Recognition of a helical bacterial domain by an antibody Fv

A proline just past a short glycine-containing turn marks the site, with valines, alanines and a phenylalanine nearby and polar residues at the margins. The target is a helix-turn-helix conjugative transposon-like domain-containing protein from Oscillospiraceae. Every structure and every shift in binding described here is a computed prediction, not a measurement.

Target sequence: MKATYRKVALPPFPVIAAAVNGDPDAVARVVRHYSGYMAVLSMRLSCGSLGSFQFQLDYDLYQRLESKLVAVIFQFHLD

Starting antibody: VH: DVQLQESGPGLVKPSQSLSLTCTVTGYSITSGSDYNWIRQFPGNKLEWMGYIRSSGGTNYNPSLKSRISITRDTSKNQFFLQLNSVTTEDTATYYCAITKGDFSYWGQGTLVTVSA VL: DIVLTQSPTIMSVSPGEKVTLTCSASSSLTKYAIYWYQQKPGSSPKVWIYSASNLVSGVPARFSGSGSGTSYSLTISSMEAEDAASYFCLQNTNHLYTFGGGTKLELK

Residues are numbered sequentially along each chain, not by an antibody convention. Each mutant is built from and compared with the incumbent, the best design so far, which it replaces only by outranking it.

Mutant 1. The heavy chain takes tyrosine in place of Asn59 and alanine in place of Phe103; the light chain, isoleucine in place of Val56 and histidine in place of Asn92. Only Asn92 has steady contacts, hydrogen-bonding to the target's Gly22 backbone and resting on Pro24. By the model, the mutant is about as likely to bind, and the incumbent stays. His92 keeps only the packing. Heavy-chain Lys100 leaves the target's Val20 while heavy-chain Gly101 gains a backbone bond to Asn21, so losses and gains may cancel.

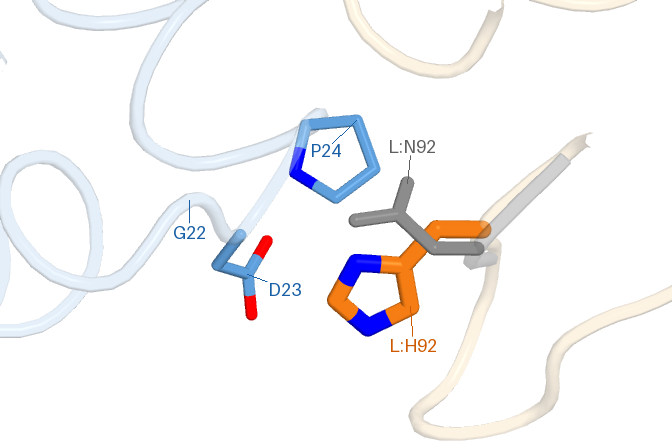
Histidine in place of light-chain Asn92 near target Gly22, Asp23 and Pro24, with old side chains gray, new ones orange and the target blue. Throughout, dashed lines are the polar contacts of just the one model drawn; a bond that most other predictions lack is treated as absent in the text.

Mutant 2. Glutamine stands in place of heavy-chain Arg53 and aspartate in place of Gly101, which graze the target's Asn21 and Phe74 respectively. Isoleucine goes in place of light-chain Tyr32, which covers target Pro24, Val27, Ala28, Val31 and Val70 and hydrogen-bonds to Glu66. Arginine goes in place of light-chain Asn54, which bonds to both side chain and backbone of target Ser67. Binding is far less likely, by the model, and no reliable pose emerges. Isoleucine may cover the nonpolar patch less well than a ring, but any of the four mutations could be responsible.

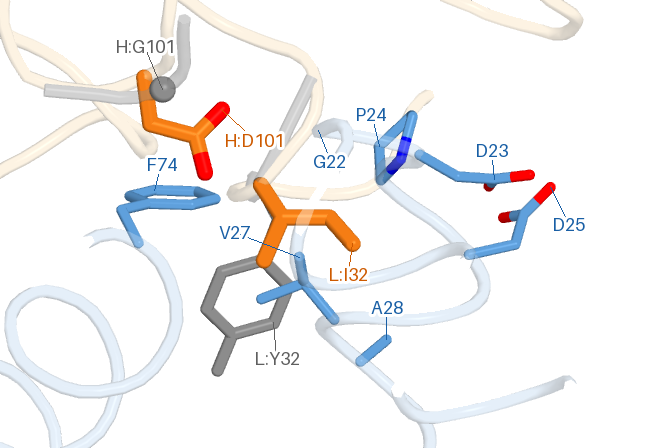
Light-chain Ile32 and heavy-chain Asp101 overlaid on the incumbent, near target Pro24, Val27 and Phe74.

Mutant 3. Phenylalanine appears in place of heavy-chain Asp102, which lies against the target's Phe74. The light chain has phenylalanine in place of Tyr32, tryptophan in place of Ala33 and tyrosine in place of Asn54, altering its contacts with the nonpolar patch, Pro24 and Ser67 respectively. The model finds this mutant far less likely to bind and cannot place it with confidence. Three small side chains become large rings, so crowding is plausible.

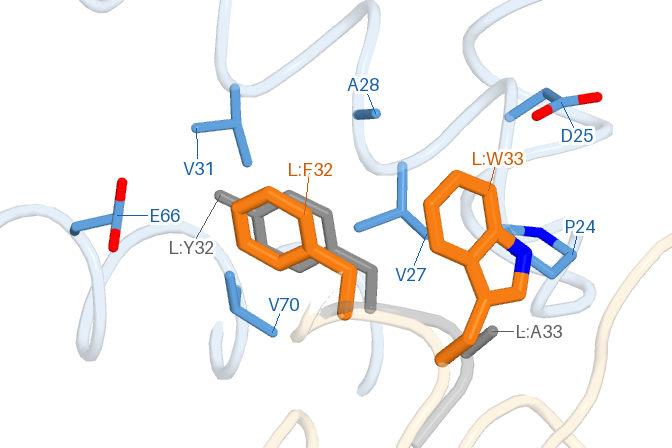
Light-chain Phe32 and Trp33 with target Pro24, Val27, Glu66 and Val70.

Mutant 4. The heavy chain carries tyrosine in place of Lys100, which touches target Val20, and isoleucine in place of Gly101, beside Phe74. Tryptophan is again in place of light-chain Ala33, next to target Pro24. The result is far less likely to bind, by the model, and its orientation is unresolved. Glycine and alanine may occupy spaces too tight for bulky replacements.

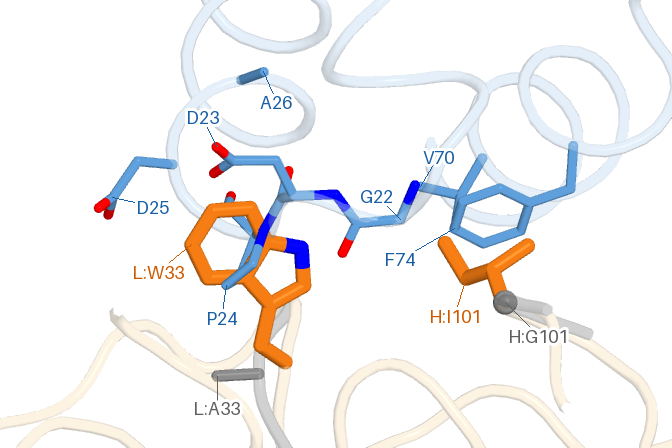
Light-chain Trp33 and heavy-chain Ile101 overlaid on the incumbent, near target Gly22, Pro24 and Phe74.

Mutant 5. The light chain has phenylalanine in place of Tyr32 on the nonpolar patch, threonine in place of Tyr50, a framework residue lying on target Val70 and Phe74, and phenylalanine in place of His95, which brushes Asp23. The model rates binding far less likely and offers no dependable complex. Losing the broad ring of Tyr50 is one possible cause, though it is not tested alone.

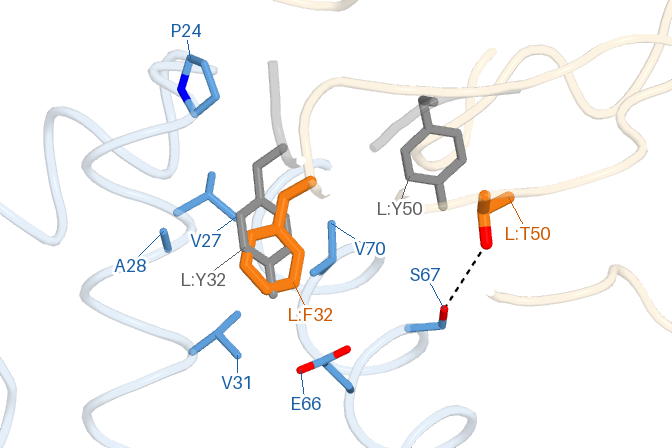
Light-chain Phe32 and Thr50 with target Pro24, Glu66, Ser67 and Val70.

Mutant 6. The sole mutation is tyrosine in place of heavy-chain Phe103, which has no steady target contact. This mutant is less likely to bind, by the model. The antibody adopts a different pose, with Tyr103 just reaching the target's Lys68. The contacts do not explain why one hydroxyl moves it.

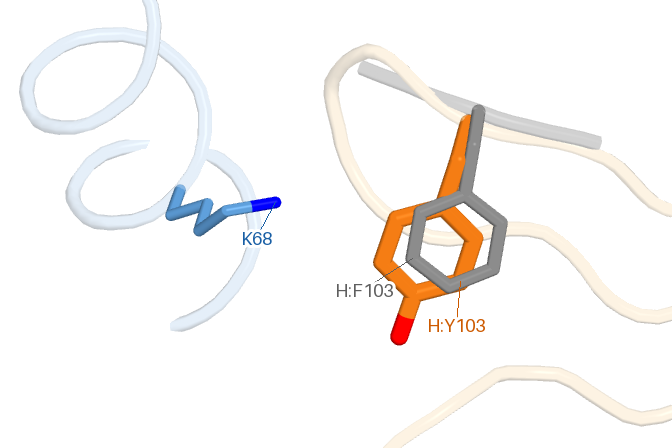
Tyrosine in place of heavy-chain Phe103 near target Lys68, with the two antibodies superimposed.

Mutant 7. Asparagine goes in place of heavy-chain Gly32, which skims target Asn21, and arginine in place of Lys100, on Val20. Histidine returns in place of light-chain Asn92, the partner of target Gly22 and Pro24. By the model, binding becomes far less likely. With no trustworthy pose, there are no contacts to explain the drop.

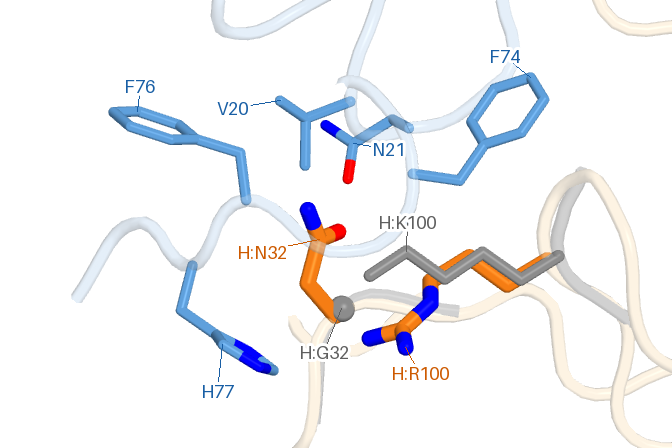
Heavy-chain Arg100 and Asn32 overlaid on the incumbent, near target Val20, Asn21 and Phe74.

Mutant 8. The heavy chain has asparagine in place of Gly32, near target Asn21, and serine in place of Asp102, against Phe74. Phenylalanine is in place of light-chain Tyr32, on the patch beside target Glu66. The model judges this mutant more likely to bind, and it becomes the incumbent. Phe32 covers the same nonpolar residues without the Glu66 bond, suggesting that the ring matters more than the hydroxyl. Asn32 lightly touches target Ala17 and Asn21, and Ser102 only grazes Phe74, though it removes a charge beside that ring. Heavy-chain Lys100 and Gly101 engage target Asn21, and light-chain Lys31 bonds to Gln63. The credit cannot be divided.

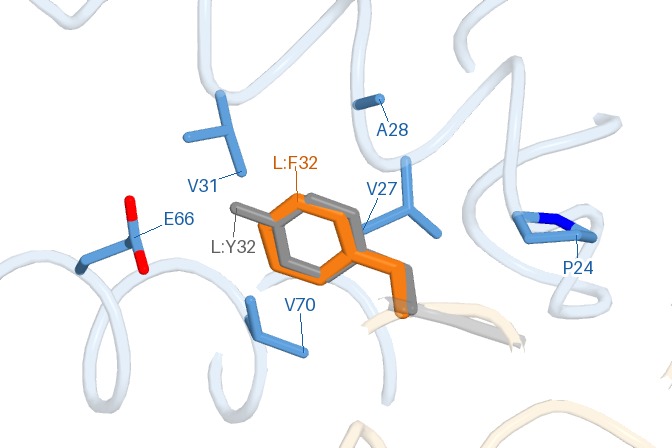
Phenylalanine in place of light-chain Tyr32 among target Pro24, Val27, Ala28, Val31, Glu66 and Val70.

Mutant 9. The heavy chain takes asparagine in place of Asp34, which hydrogen-bonds to target Asn21, arginine in place of Lys100, which leans on Asn21, and tyrosine in place of the noncontacting Asn59. Asparagine goes in place of light-chain His95, near target Asp23. Binding is more likely, by the model, and all four mutations are carried forward. Asn34 keeps its bond, while Arg100 lies along target Val20 and Asn21 and bonds to the Phe74 backbone. Heavy-chain Asn32 now bonds to the backbone of target Ala17; Tyr59 and Asn95 make no steady contact. Arginine's reach and multiple donors may help, though the same heavy-chain Asn32 and Arg100 fared badly in mutant 7's setting.

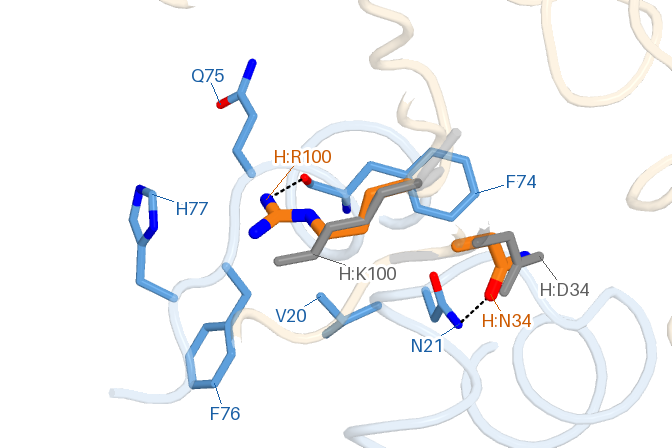
Heavy-chain Arg100 and Asn34 with target Val20, Asn21, Phe74 and Phe76.

Mutant 10. The light chain has arginine in place of Thr30, which touches target Pro24, tyrosine in place of Phe32 on the patch, and leucine in place of Tyr35, which brushes Gly22 and Phe74. The model makes this mutant less likely to bind. Arg30 forms a salt bridge with target Asp25 and Tyr32 regains the Glu66 bond, but Leu35 loses touch. Light-chain Lys31 also releases target Gln63, and light-chain Asn92 no longer rests on Pro24. These losses may outweigh the new polar bonds.

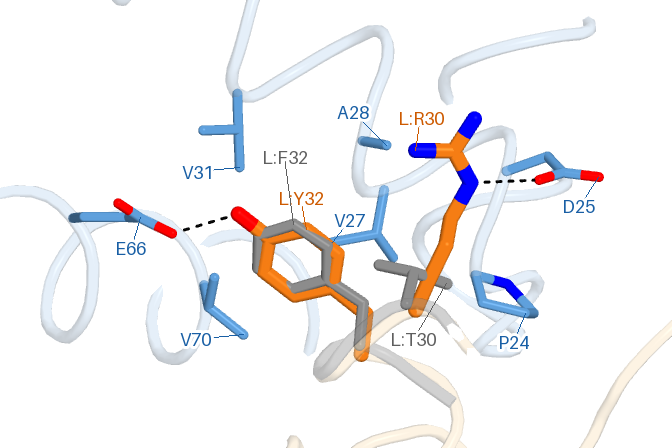
Light-chain Tyr32 and Arg30 with target Pro24, Asp25 and Glu66.

Mutant 11. Arginine in place of light-chain Thr30, beside target Pro24, is now the only mutation. It leaves the antibody less likely to bind, by the model. Arg30 again bridges to target Asp25 and lies on Pro24 and Ala28. Heavy-chain Asn34, Arg100 and Gly101 lose contacts with target Asn21, although heavy-chain Asn32 gains a bond to it. A salt bridge at the rim may repay little of its desolvation cost and may shift the rest of the interface.

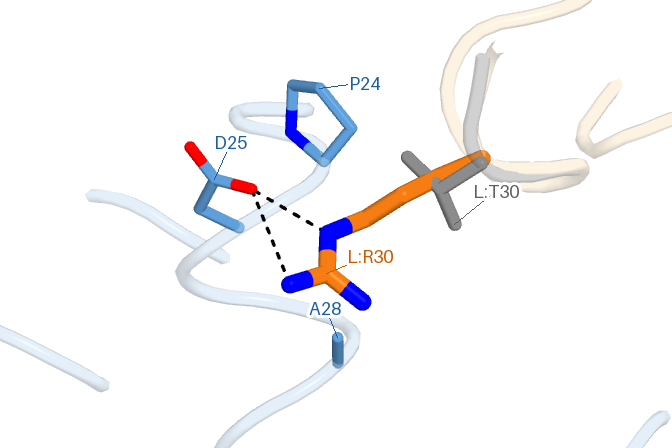
Arginine in place of light-chain Thr30 beside target Pro24, Asp25 and Ala28.

Mutant 12. Tyrosine goes in place of heavy-chain Phe103, which still lacks a steady contact. By the model, the mutant is more likely to bind, and it takes over as incumbent. Tyr103 settles against the target's Phe74, while heavy-chain Arg100 gives up its packing on Asn21. The aromatic contact probably helps. Since the same mutation hurt in mutant 6, its value appears to depend on the mutations acquired in between.

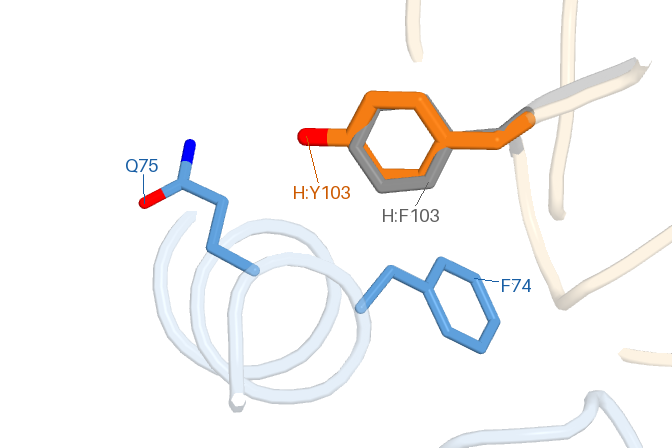
Tyrosine in place of heavy-chain Phe103 beside target Phe74 and Gln75.

Mutant 13. Threonine stands in place of heavy-chain Arg100, which touches target Val20 and bonds to the Phe74 and Phe76 backbone. The light chain has isoleucine in place of Phe32 on the patch and leucine in place of Ser51, which skims target Val70 and Phe74. The model considers binding far less likely and settles on no pose. Threonine is probably too short for arginine's bonds, and the loss of the ring may add to the damage.

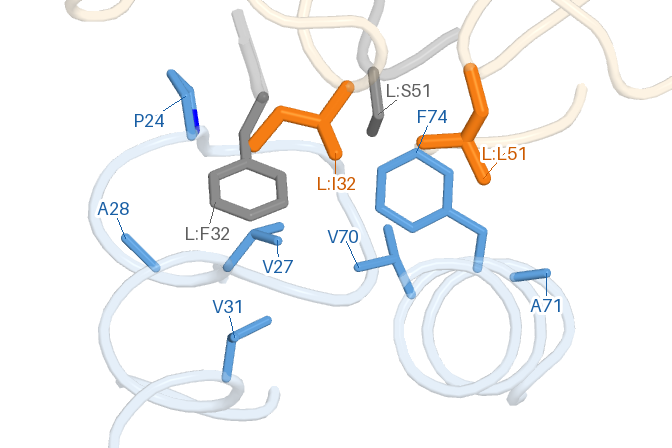
Light-chain Ile32 and Leu51 with target Pro24, Val27, Val70 and Phe74.

Mutant 14. The heavy chain has lysine in place of Asn32, the partner of target Ala17 and Asn21, and tyrosine in place of Ser102, now resting on Phe74. The light chain has threonine in place of Ala33, on target Pro24, and arginine in place of Asn54, bonded to Ser67. This combination is far less likely to bind, by the model, and its placement is uncertain. Every side chain grows, which may disturb close-range contacts.

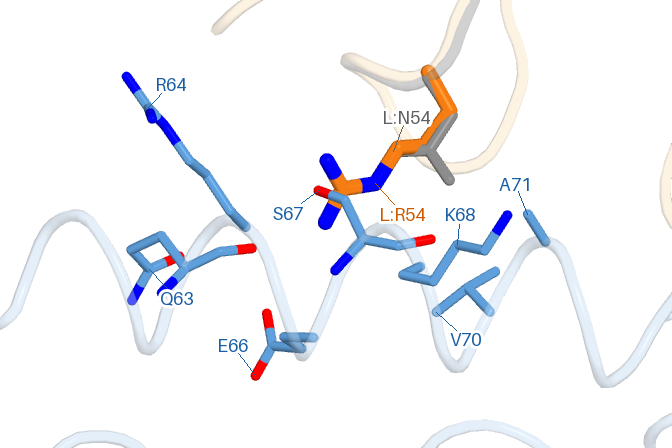
Light-chain Arg54 overlaid on the incumbent, near target Gln63, Arg64, Ser67 and Lys68.

Mutant 15. Leucine goes in place of heavy-chain Arg53, near target Asn21, and proline in place of Ser102, on Phe74. The light chain takes leucine in place of Lys31, which forms a salt bridge with target Glu66, and glutamate in place of Tyr35, near Gly22 and Phe74. Binding is far less likely, by the model, with no credible pose. The lost charge pair, a constrained loop or a carboxylate beside the target's ring could each contribute.

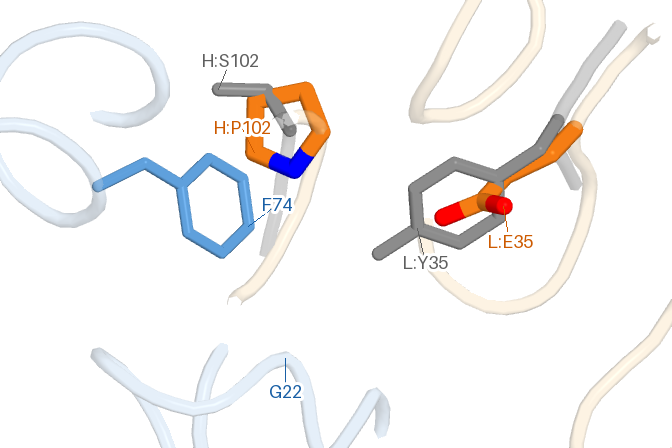
Heavy-chain Pro102 and light-chain Glu35 with target Gly22 and Phe74.

Mutant 16. Glutamine is in place of heavy-chain Ser33, which grazes target Asn21. The light chain carries methionine in place of Lys31, paired with target Glu66, glutamate in place of Phe32 on the patch, and alanine in place of Ser51, near Val70 and Phe74. The model finds it far less likely to bind and yields no firm structure. A plausible reason is that Glu32 brings a negative charge to a nonpolar surface beside target Glu66, just as the lysine's positive charge disappears.

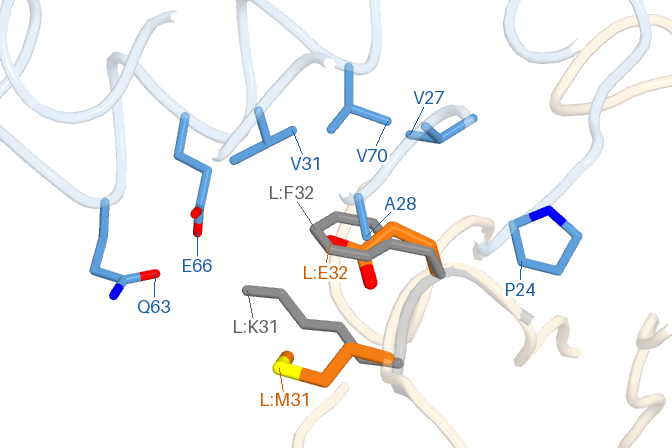
Light-chain Glu32 and Met31 with target Pro24, Val27, Gln63 and Glu66.

The best design is mutant 12, which is far more likely to bind than the starting antibody, by the model, although its interface is predicted with only moderate confidence. It carries heavy-chain Asn32, Asn34, Tyr59, Arg100, Ser102 and Tyr103, with light-chain Phe32 and Asn95.

Final antibody: VH: DVQLQESGPGLVKPSQSLSLTCTVTGYSITSNSNYNWIRQFPGNKLEWMGYIRSSGGTYYNPSLKSRISITRDTSKNQFFLQLNSVTTEDTATYYCAITRGSYSYWGQGTLVTVSA VL: DIVLTQSPTIMSVSPGEKVTLTCSASSSLTKFAIYWYQQKPGSSPKVWIYSASNLVSGVPARFSGSGSGTSYSLTISSMEAEDAASYFCLQNTNNLYTFGGGTKLELK

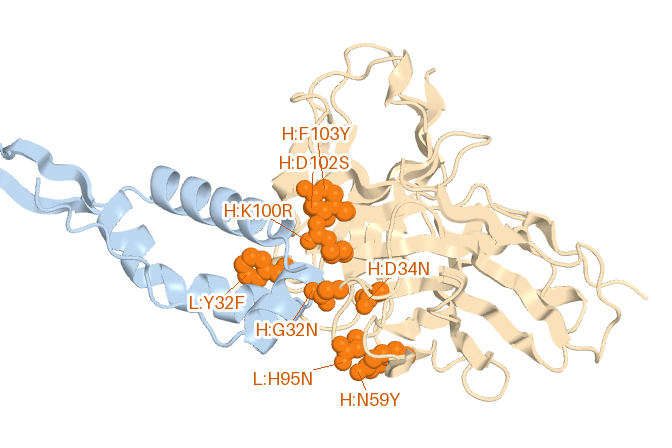
The final complex, with the target pale blue, the antibody pale orange and the side chains that differ from the start as orange spheres.

The predictions favor an aromatic ring at light-chain position 32 over the target's Pro24, Val27, Ala28, Val31 and Val70, with the small Ala33 alongside. Target Phe74 is met by light-chain Tyr50, a small heavy-chain Ser102 and, once the other mutations are present, heavy-chain Tyr103. Around these nonpolar surfaces, the favored design sets polar partners: heavy-chain Asn32, Asn34 and the Gly101 backbone for target Ala17 and Asn21; heavy-chain Arg100 for the Phe74 and Phe76 backbone; and light-chain Asn92, Lys31 and Asn54 for Gly22, Glu66 and Ser67 respectively.

The predictions disfavor arginine at light-chain position 30, despite its salt bridge. Less certainly, because these mutations come only in groups, they argue against losing the rings at light-chain 32 and 50, removing the charge at light-chain 31, or adding bulk at light-chain 33 and 54 and heavy-chain 101 and 102.